The target is a bacterial protein annotated as a tRNA U-34 5-methylaminomethyl-2-thiouridine biosynthesis protein. Its binding site is an exposed strand edge flanked by loops with hydrophobic and charged patches. All structures and binding outcomes described here were computed, not measured.

Target sequence: MPAVSAFLVPGSPLPLLRGDEPPYRPLREALDGLARRLADSRPDVLLVYSSRWIAVLDALWQARPRLQGVHVDEVWHDLGDLPYDLHVDQELAHACVAATNEMGLRAKGVDFDAFPVDTGAVVANALLNTGERPVPQVITANNIYHDGPTTERLGALALSLAERQGKRAAVLAIGGLSSQFHATEIDLSEDRIAEPAQDELNRDLLDLLAAGDGDAIRAFLPDFSARARGDHHMKHLWWLLGATGGIEGATLHAYGPDYGSGMAVMEFAPVAAAAVPATVAPIGEARRESPVWQAAMRPGRRRAGSRSWSRPGP

Starting minibinder, 70 residues: MTYDEAYDAWVDFLRDEYGSDNIIVVLGQPEIILNPDDPNEVEYIFTGYVYDEDTGELEVLTYRHTERLD

This is the structural model for those sequences.
């Protein structure tokens, strides 16, 4: 059974915290509209990949049944607090952990009070999961060592397990496009894509996604990632291709800057019947991702309360 | 050492030191500290979270990398 709906949404807090600023208003309006589209698809579960939740070794699945609190984004901490209330489908999350381990990937469920949430999961839930009865989620992390094909296979696994539990799935791919933040401080009202060439590549990618040719998309994503500094090698899109069972098109609702980086709000049309990806990498060949894509630098402040680590001297 | 090399070294250190018994998450973006007395010096503060499955403790670890822009 294919997914009932699927969305690419940004992990940036700016559309939520500064949605009245001209660069972010269209994104905020598009996200508000997707909340209605998500609700209208009547899913039993959300299959969520957050590019902002970066795991080093383990394939992590959120397994705490409810997460509540107040989050402060690590970059935009001066723009406001982010209260959250996330509901997790613990049964499906545990099944995903078990099945990921059976694939030969070291996997763990995260179920403890102190482990921090990521901004992507917080803002996507706040903007999209707005009904009186929040849809439970299964949330998986961006594993720094997994490649695109491995990530696609994890998406397909999550879909298959949801089907076996009799659950209608909606897919959230949380992540950006080009990942080049501005090197200097700018007025948010005047934000723009940092590099015109990256803006052009973003638009090329969005056109390709809209056409819905999964093989063409898979073929382009490595080139896009290299040329546009694609957000974590665009693994959230590999997730989407797997977790939907395949797509046949998409609608772009908004595209704009995330302090120099690119972000989009896009609604995908899943195929009428599930499709198995043809180009999944062999199990057990997890690869180290390139170094985490650097956002444009901002004049910084020190984070209070952190325990410091220093490299040993030469 | 470049930013990317420093970030990789940080990730590798966390994996090698804590990966056997801990769950490890890192932030994708560092804090960036400019030196007001030297505009060509920048300090990056990388952050990681290490959960010790045996004790139930979560630690916040940071790594400071200083780089010349010139």
């Amino acid at each position: 059974m294919p997914a009932v709906s699927a969305f690419l949404v940004p992990g940036s807090p700016l559309p939520l915290l500064r949605g009245d600023e001209p660069p972010y208003r269209p994104l905020r309006e598009a996200l508000d509209g997707l909340a209605r589209r998500l609700a209208d698809s009547r899913p039993d579960v959300l299959l969520v990949y957050s590019s902002r939740w970066i795991a080093v070794l383990d394939a992590l699945w959120q397994a705490r049944p409810r997460l509540q609190g107040v989050h402060v984004d690590e970059v935009w901490h001066d723009l406001g607090d982010l209260p959250y209330d996330l509901h997790v489908d613990q049964e499906l999350a545990h099944a995903c952990v078990a099945a990921t381990n059976e694939m030969g990937l070291r996997a763990k469920g995260v179920d403890f009070d102190a482990f921090p949430v990521d901004t992507g999961a917080v803002v996507a839930n706040a903007l999209l999961n707005t009904g009186e009865r929040p849809v439970p989620q299964v949330i998986t992390a961006n594993n720094i060592y997994h490649d695109g094909p491995t990530t696609e296979r994890l998406g397909a696994l999550a879909l298959s397990l949801a089907e076996r539990q009799g659950k209608r799935a909606a897919v959230l791919a949380i992540g950006g496009l080009s990942s080049q933040f501005h090197a200097t401080e700018i007025d948010l009202s005047e934000d723009r894509i940092a590099e015109p060439a990256q803006d052009e590549l973003n638009r090329d990618l969005l056109d390709l996604l809209a056409a819905g040719d999964g093989d063409a998309i898979r073929a382009f994503l490595p080139d896009f990632s290299a040329r546009a500094r694609g957000d974590h090698h665009m693994k959230h899109l590999w997730w989407l291709l797997g977790a939907t069972g395949g797509i046949e098109g998409a609608t772009l609702h908004a595209y704009g800057p995330d302090y120099g980086s690119g972000m989009a709000v896009m609604e995908f049309a899943p195929v009428a019947a599930a499709a198995v990806p043809a180009t999944v990498a062999p199990i057990g060949e997890a690869r180290r991702e390139s170094p985490v894509w650097q956002a444009a630098m901002r004049p910084g402040r020190r984070r209070a309360g952190s325990r410091s680590w220093s490299r040993p001297g030469p | 050492m470049t930013y990317d090399e420093a970030y990789d070294a940080w990730v590798d250190f966390l994996r090698d030191e804590y990966g056997s018994d801990n769950i490890i998450v890192v932030l994708g973006q560092p804090e960036i500290i400019l030196n007001p007395d030297d505009p060509n010096e920048v300090e990056y503060i990388f952050t990681g979270y290490v959960y010790d499955e045996d004790t139930g403790e979560l630690e916040v670890l940071t790594y400071r990398h200083t780089e010349r822009l010139d």

In the starting model, binder Ile24 and Val26, on the first strand, made backbone hydrogen bonds with target Val56 and Ile54. The binder's helix leaned on target Ile144 and Tyr145, its Tyr51 lay against target Phe112 and Phe115, and its fourth strand paired with the target's tail at Arg307 and Trp309. Each design was made from the running best and compared with it, and all mutations are in the binder.

D8E/T62R left predicted binding about the same. The longer Glu8 reached from the helix to target Arg288, while Arg62 lost the threonine's backbone bonds to target Arg307 and Trp309. Pairing with the tail may have mattered little.

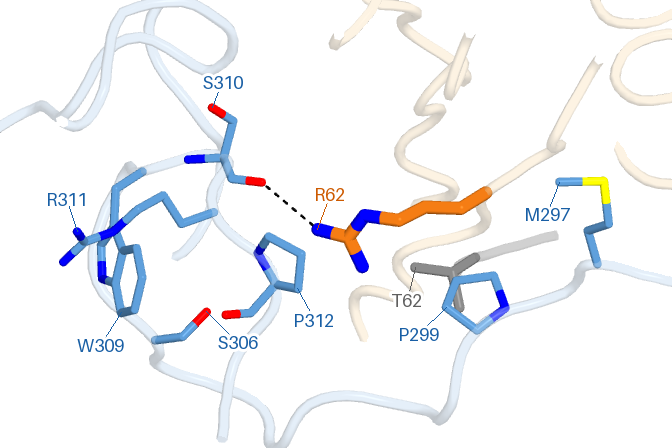
T62R near target Trp309, Ser310 and Arg311, with the old side chain gray, the new one orange and target residues blue. Here and below, any dashes link polar atoms that lie close in one sampled model; the description keeps to bonds found in a majority of the models.

D8S/F13Q/E53P was also a comparable predicted binder. Gln13 gave up the phenylalanine's contact with target Trp309, and Pro53 could not keep the glutamate's salt bridge to target Lys108. The binder shifted, and new backbone hydrogen bonds to that lysine may have compensated.

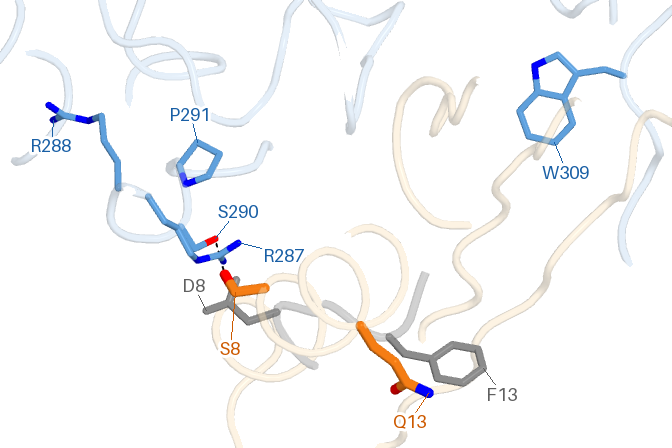
D8S and F13Q with target Arg287, Arg288 and Trp309.

Y3S/G28S/I33T gave a much poorer predicted binder. Positions 3 and 33 had no steady target contact before or after, and Ser28 touched target Glu74 as the binder moved. The contacts explain little, though replacing a loop glycine and shrinking two large side chains could have disturbed the fold.

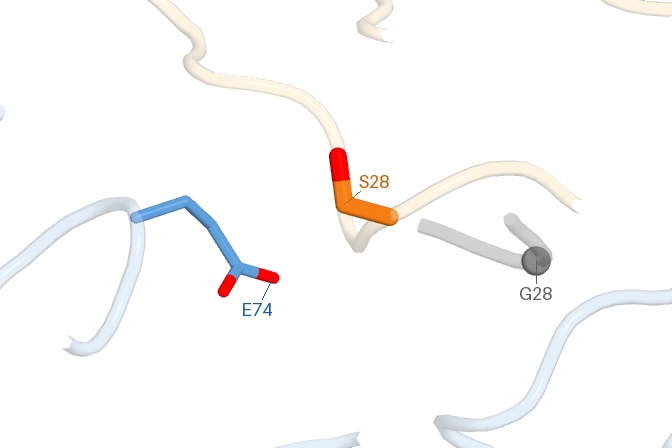
G28S beside target Glu74, with the old binder overlaid on the new pose.

Q29Y/T62Q made a better predicted binder and became the running best. Loop residue Tyr29 kept the glutamine's contacts with target Val75 and Phe181, added Arg52 and Glu74, and made a backbone hydrogen bond to Glu74. Gln62 paired with target Gly300 instead of Arg307 and Trp309. The broad ring plausibly covered more surface, but neither mutation was tried alone.

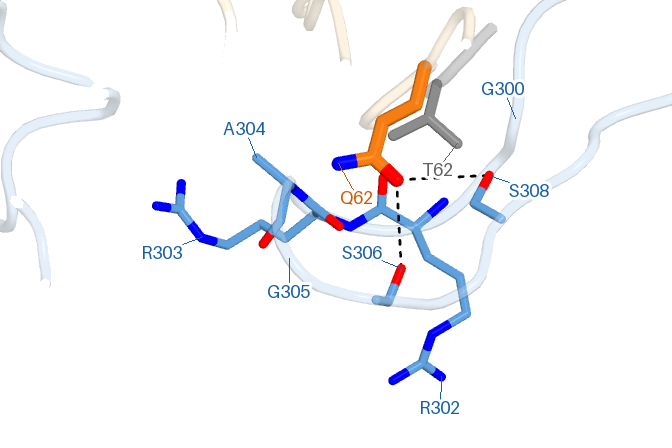
T62Q beside the target's tail, from Gly300 to Ser308.

With I24L/Y51R/L58Y, predicted binding was far poorer. The complex could not be modelled reliably, so the new contacts are unknown. Binder Ile24 had paired with target Val56, while Tyr51 and Leu58 had both touched target Phe115. Arginine probably suited that oily patch badly, and leucine favors strands less than isoleucine does.

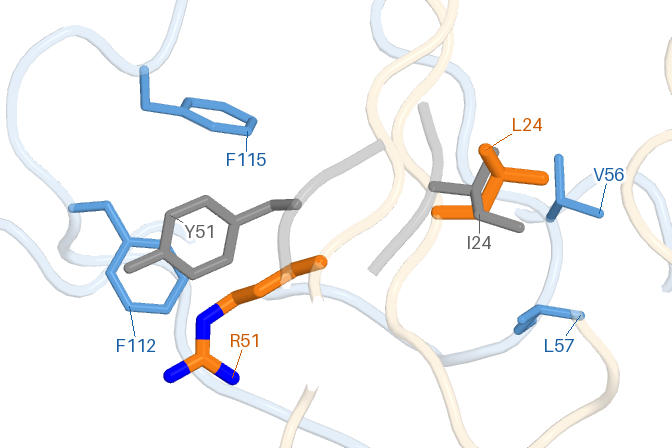
I24L and Y51R with target Val56, Leu57, Phe112 and Phe115.

R15E/I24K/L58V was another much poorer predicted binder. Glu15 traded a like-charge encounter with target Arg287 for a salt bridge to Arg288, and Val58 moved from target Phe115 and Pro116 to Ala114. Lys24 lost the backbone pairing with target Val56 and lay among Leu60, Lys108, Val110, Phe112 and Phe115. A displaced strand probably cost more than a salt bridge could repay.

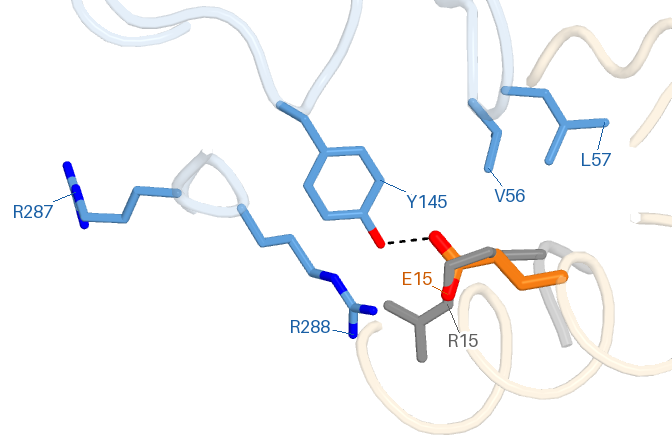
R15E among target Val56, Leu57, Tyr145, Arg287 and Arg288.

D12E/I32L barely changed predicted binding. On the helix, Glu12 lost the aspartate's hydrogen bonds to target Tyr145 and Ser290 and its salt bridge to Arg287. On the second strand, Leu32 left target Phe181 for Ala296 and Met297. The old contacts were apparently replaceable.

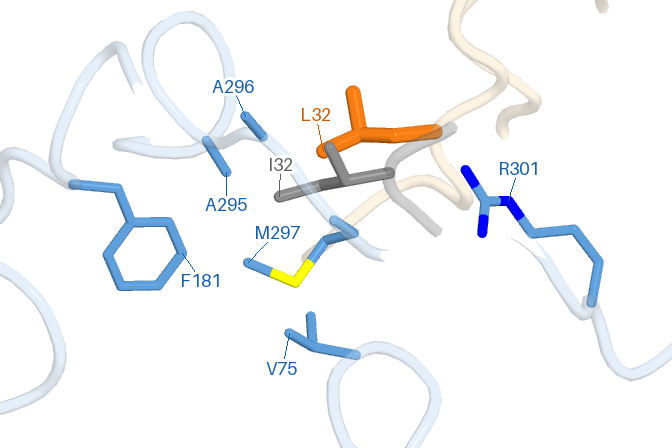
I32L with target Val75, Phe181, Ala296 and Met297.

I32V/L34A/E53G was a poorer predicted binder. All three side chains shrank, letting go of target Phe181, Glu185 and Lys108, respectively. Since Pro53 had been tolerated earlier, the shortened second-strand residues are the likelier cause, although glycine could also have loosened its loop.

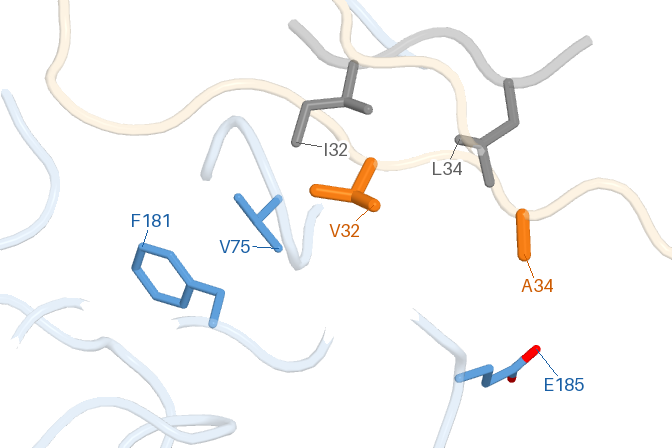
I32V and L34A with target Val75, Phe181 and Glu185.

Y7F/E17G/I24G also produced a poorer predicted binder. Phe7 still touched target Ile144, and position 17 remained out of contact, but Gly24 lost both packing and backbone pairing with target Val56. Glycine makes a backbone flexible, which may have weakened both the strand and the helix.

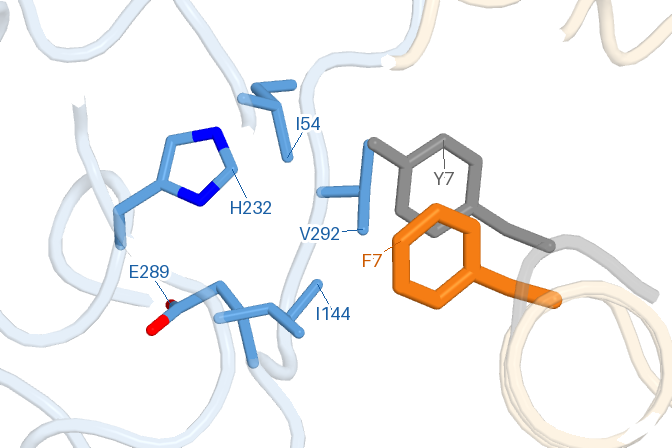
Y7F with target Ile54, Ile144 and His232.

For A6Y/R64G, the result was a far poorer predicted binder. Position 6 made no steady contact either way, and Gly64 lost the arginine's contact with target Ser308. The helix slipped from several contacts with target Leu57, Ile144 and Tyr145. That hints at a change within the binder, but the cause is unclear.

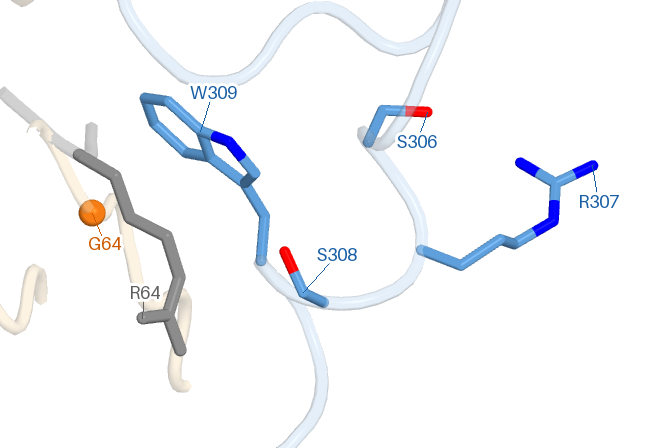
R64G near target Ser306, Arg307, Ser308 and Trp309.

T47N/L69P roughly matched the running best in predicted binding. Position 47 stayed clear of the target, and Pro69 gave up only a glancing contact with target Ala183. The binder shifted, with its Ile23 leaving target Leu60 and Lys108 and its Asp21 gaining a salt bridge to Arg106.

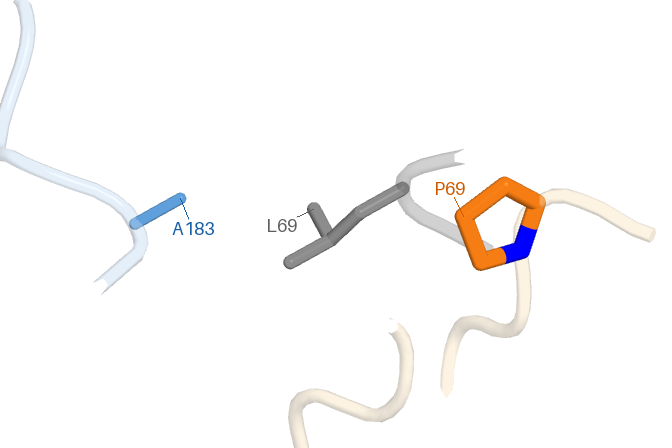
L69P near target Ala183.

L27V/L34Y/Y51F yielded a better predicted binder, and all three mutations were carried forward. Val27 still touched target Glu74. Where Leu34 had reached only target Glu185, Tyr34 lay along Ala183, Thr184 and Glu185 and hydrogen bonded to Tyr259 and the backbone of His182. Phe51 kept target Phe112 and Phe115 and added Ala114. A ring with a hydroxyl seems suited to the partly polar loop, and a plain ring to the hydrophobic patch, though their contributions were not separated.

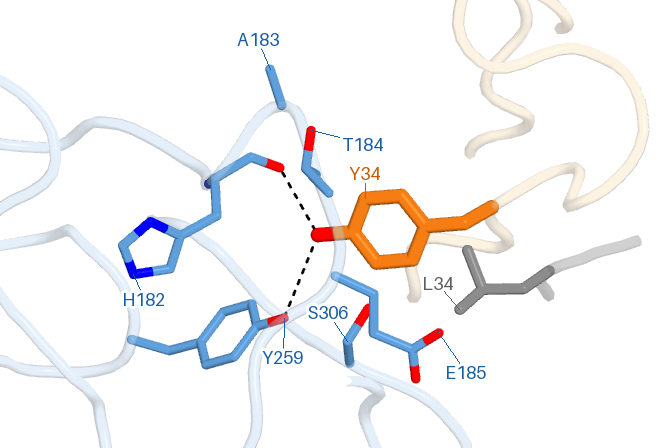
L34Y with target His182, Ala183, Thr184, Glu185 and Tyr259.

V25L/G28Y/Y49V came out as a similar predicted binder. Leu25 left target Trp53 and Phe115 and paired with Val56, suggesting that the strand had slid. Val49 lost the tyrosine's contacts with target Glu74 and Pro116, while Tyr28 arrived at Glu74, perhaps making up for it.

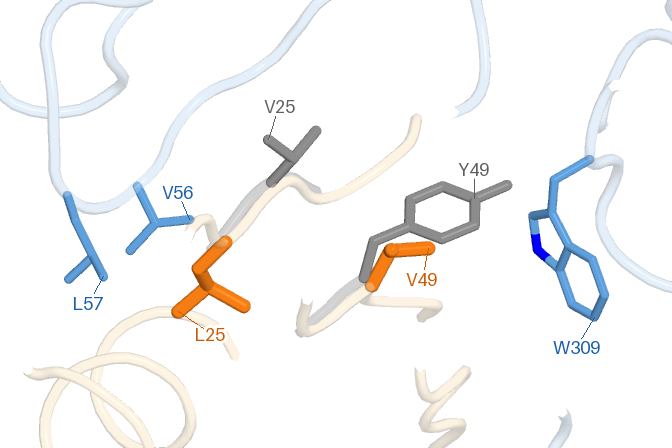
V25L and Y49V with target Val56, Leu57 and Trp309, the old binder overlaid on the new pose.

G28Q/Y34W/L58F made little difference to predicted binding. Gln28 touched target Glu74, and Phe58 lost the leucine's contact with target Pro116. Trp34 still covered target Ala183 to Glu185 without either of the tyrosine's hydrogen bonds, suggesting that broad packing mattered more there.

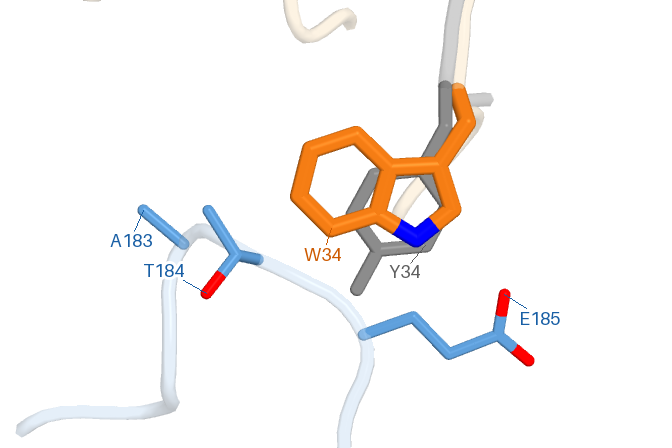
Y34W along target Ala183, Thr184 and Glu185, with the old binder overlaid on the new pose.

Y7T/F51H was a poorer predicted binder. Position 7 lost only faint contacts with target Ile54 and Ile144. His51 kept target Phe112 but not Ala114 or Phe115, and binder Ile23 and Val25 also left Phe115. The smaller, more polar ring probably held this hydrophobic cluster together less well.

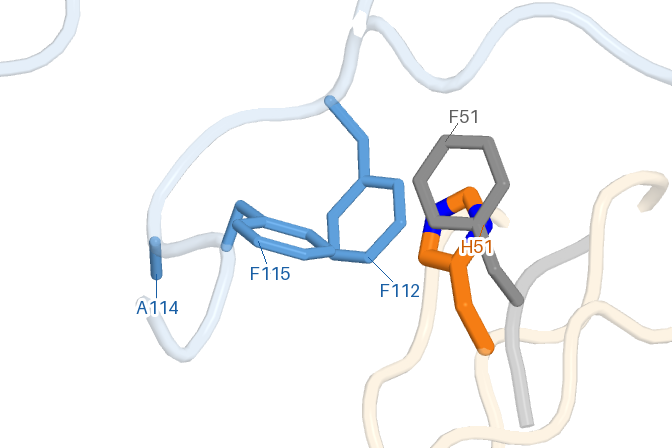
F51H with target Phe112, Ala114 and Phe115.

Y34H/Y49R turned out a much poorer predicted binder. His34 lost all steady contact with the target, while Arg49 kept target Pro116 and formed a salt bridge with Glu74. Valine had been tolerated at 49, so the loss at 34 is the likelier explanation, though arginine may have carried its own cost.

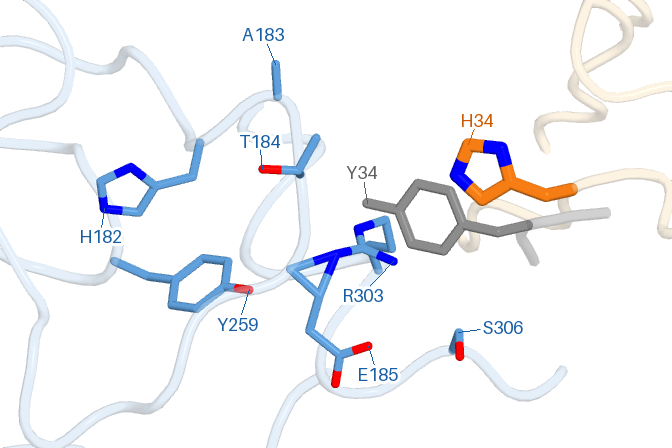
Y34H with target His182, Ala183, Thr184, Glu185 and Tyr259.

Y3M/E31I was neither a clearly better nor a clearly poorer predicted binder. Met3 lost a faint contact with target Arg229, and Ile31 exchanged the glutamate's hydrogen bond to target His77 for packing against Glu74. Neither original contact appeared essential.

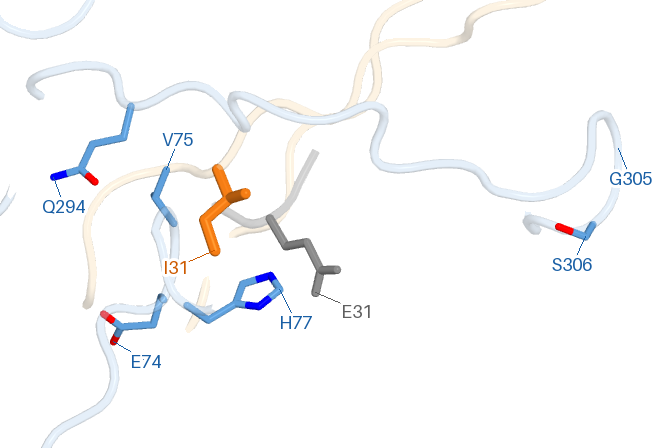
E31I with target Glu74, Val75 and His77.

The best design overall carried L27V/Q29Y/L34Y/Y51F/T62Q. It was a better predicted binder than the start, with a confidently modelled interface.

Its sequence: MTYDEAYDAWVDFLRDEYGSDNIIVVVGYPEIIYNPDDPNEVEYIFTGYVFDEDTGELEVLQYRHTERLD

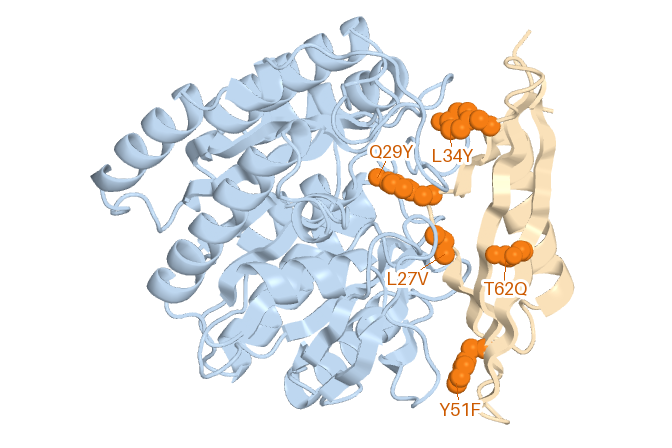
The final complex, with the target pale blue, the binder pale orange and the side chains that differ from the start as orange spheres.

Because mutations always came in groups, the lessons for single positions are inferences. The predictions favor a binder that pairs with the target's strand edge, using the branched hydrophobic residues Ile24 and Val26 against target Val56 and Ile54. Every design that replaced Ile24 fared worse. Nearby, binder Val11 and Arg15 hold the helix against target Val56, Ile144 and Tyr145.

Around that strand, the predictions favor aromatic side chains. Position 51 suits phenylalanine, which joins binder Ile23 and Val25 on target Phe115. Position 34 suits a large ring, tyrosine or tryptophan, along target Ala183 to Glu185. Tyrosine also fits at 29, where it ended up packing against and hydrogen bonding to target Arg52.

They disfavor arginine or histidine at 51, alanine or histidine at 34, and new glycines in the helix or strands. Contacts with the target's tail came and went, and new salt bridges did not rescue designs that lost strand pairing or aromatic packing.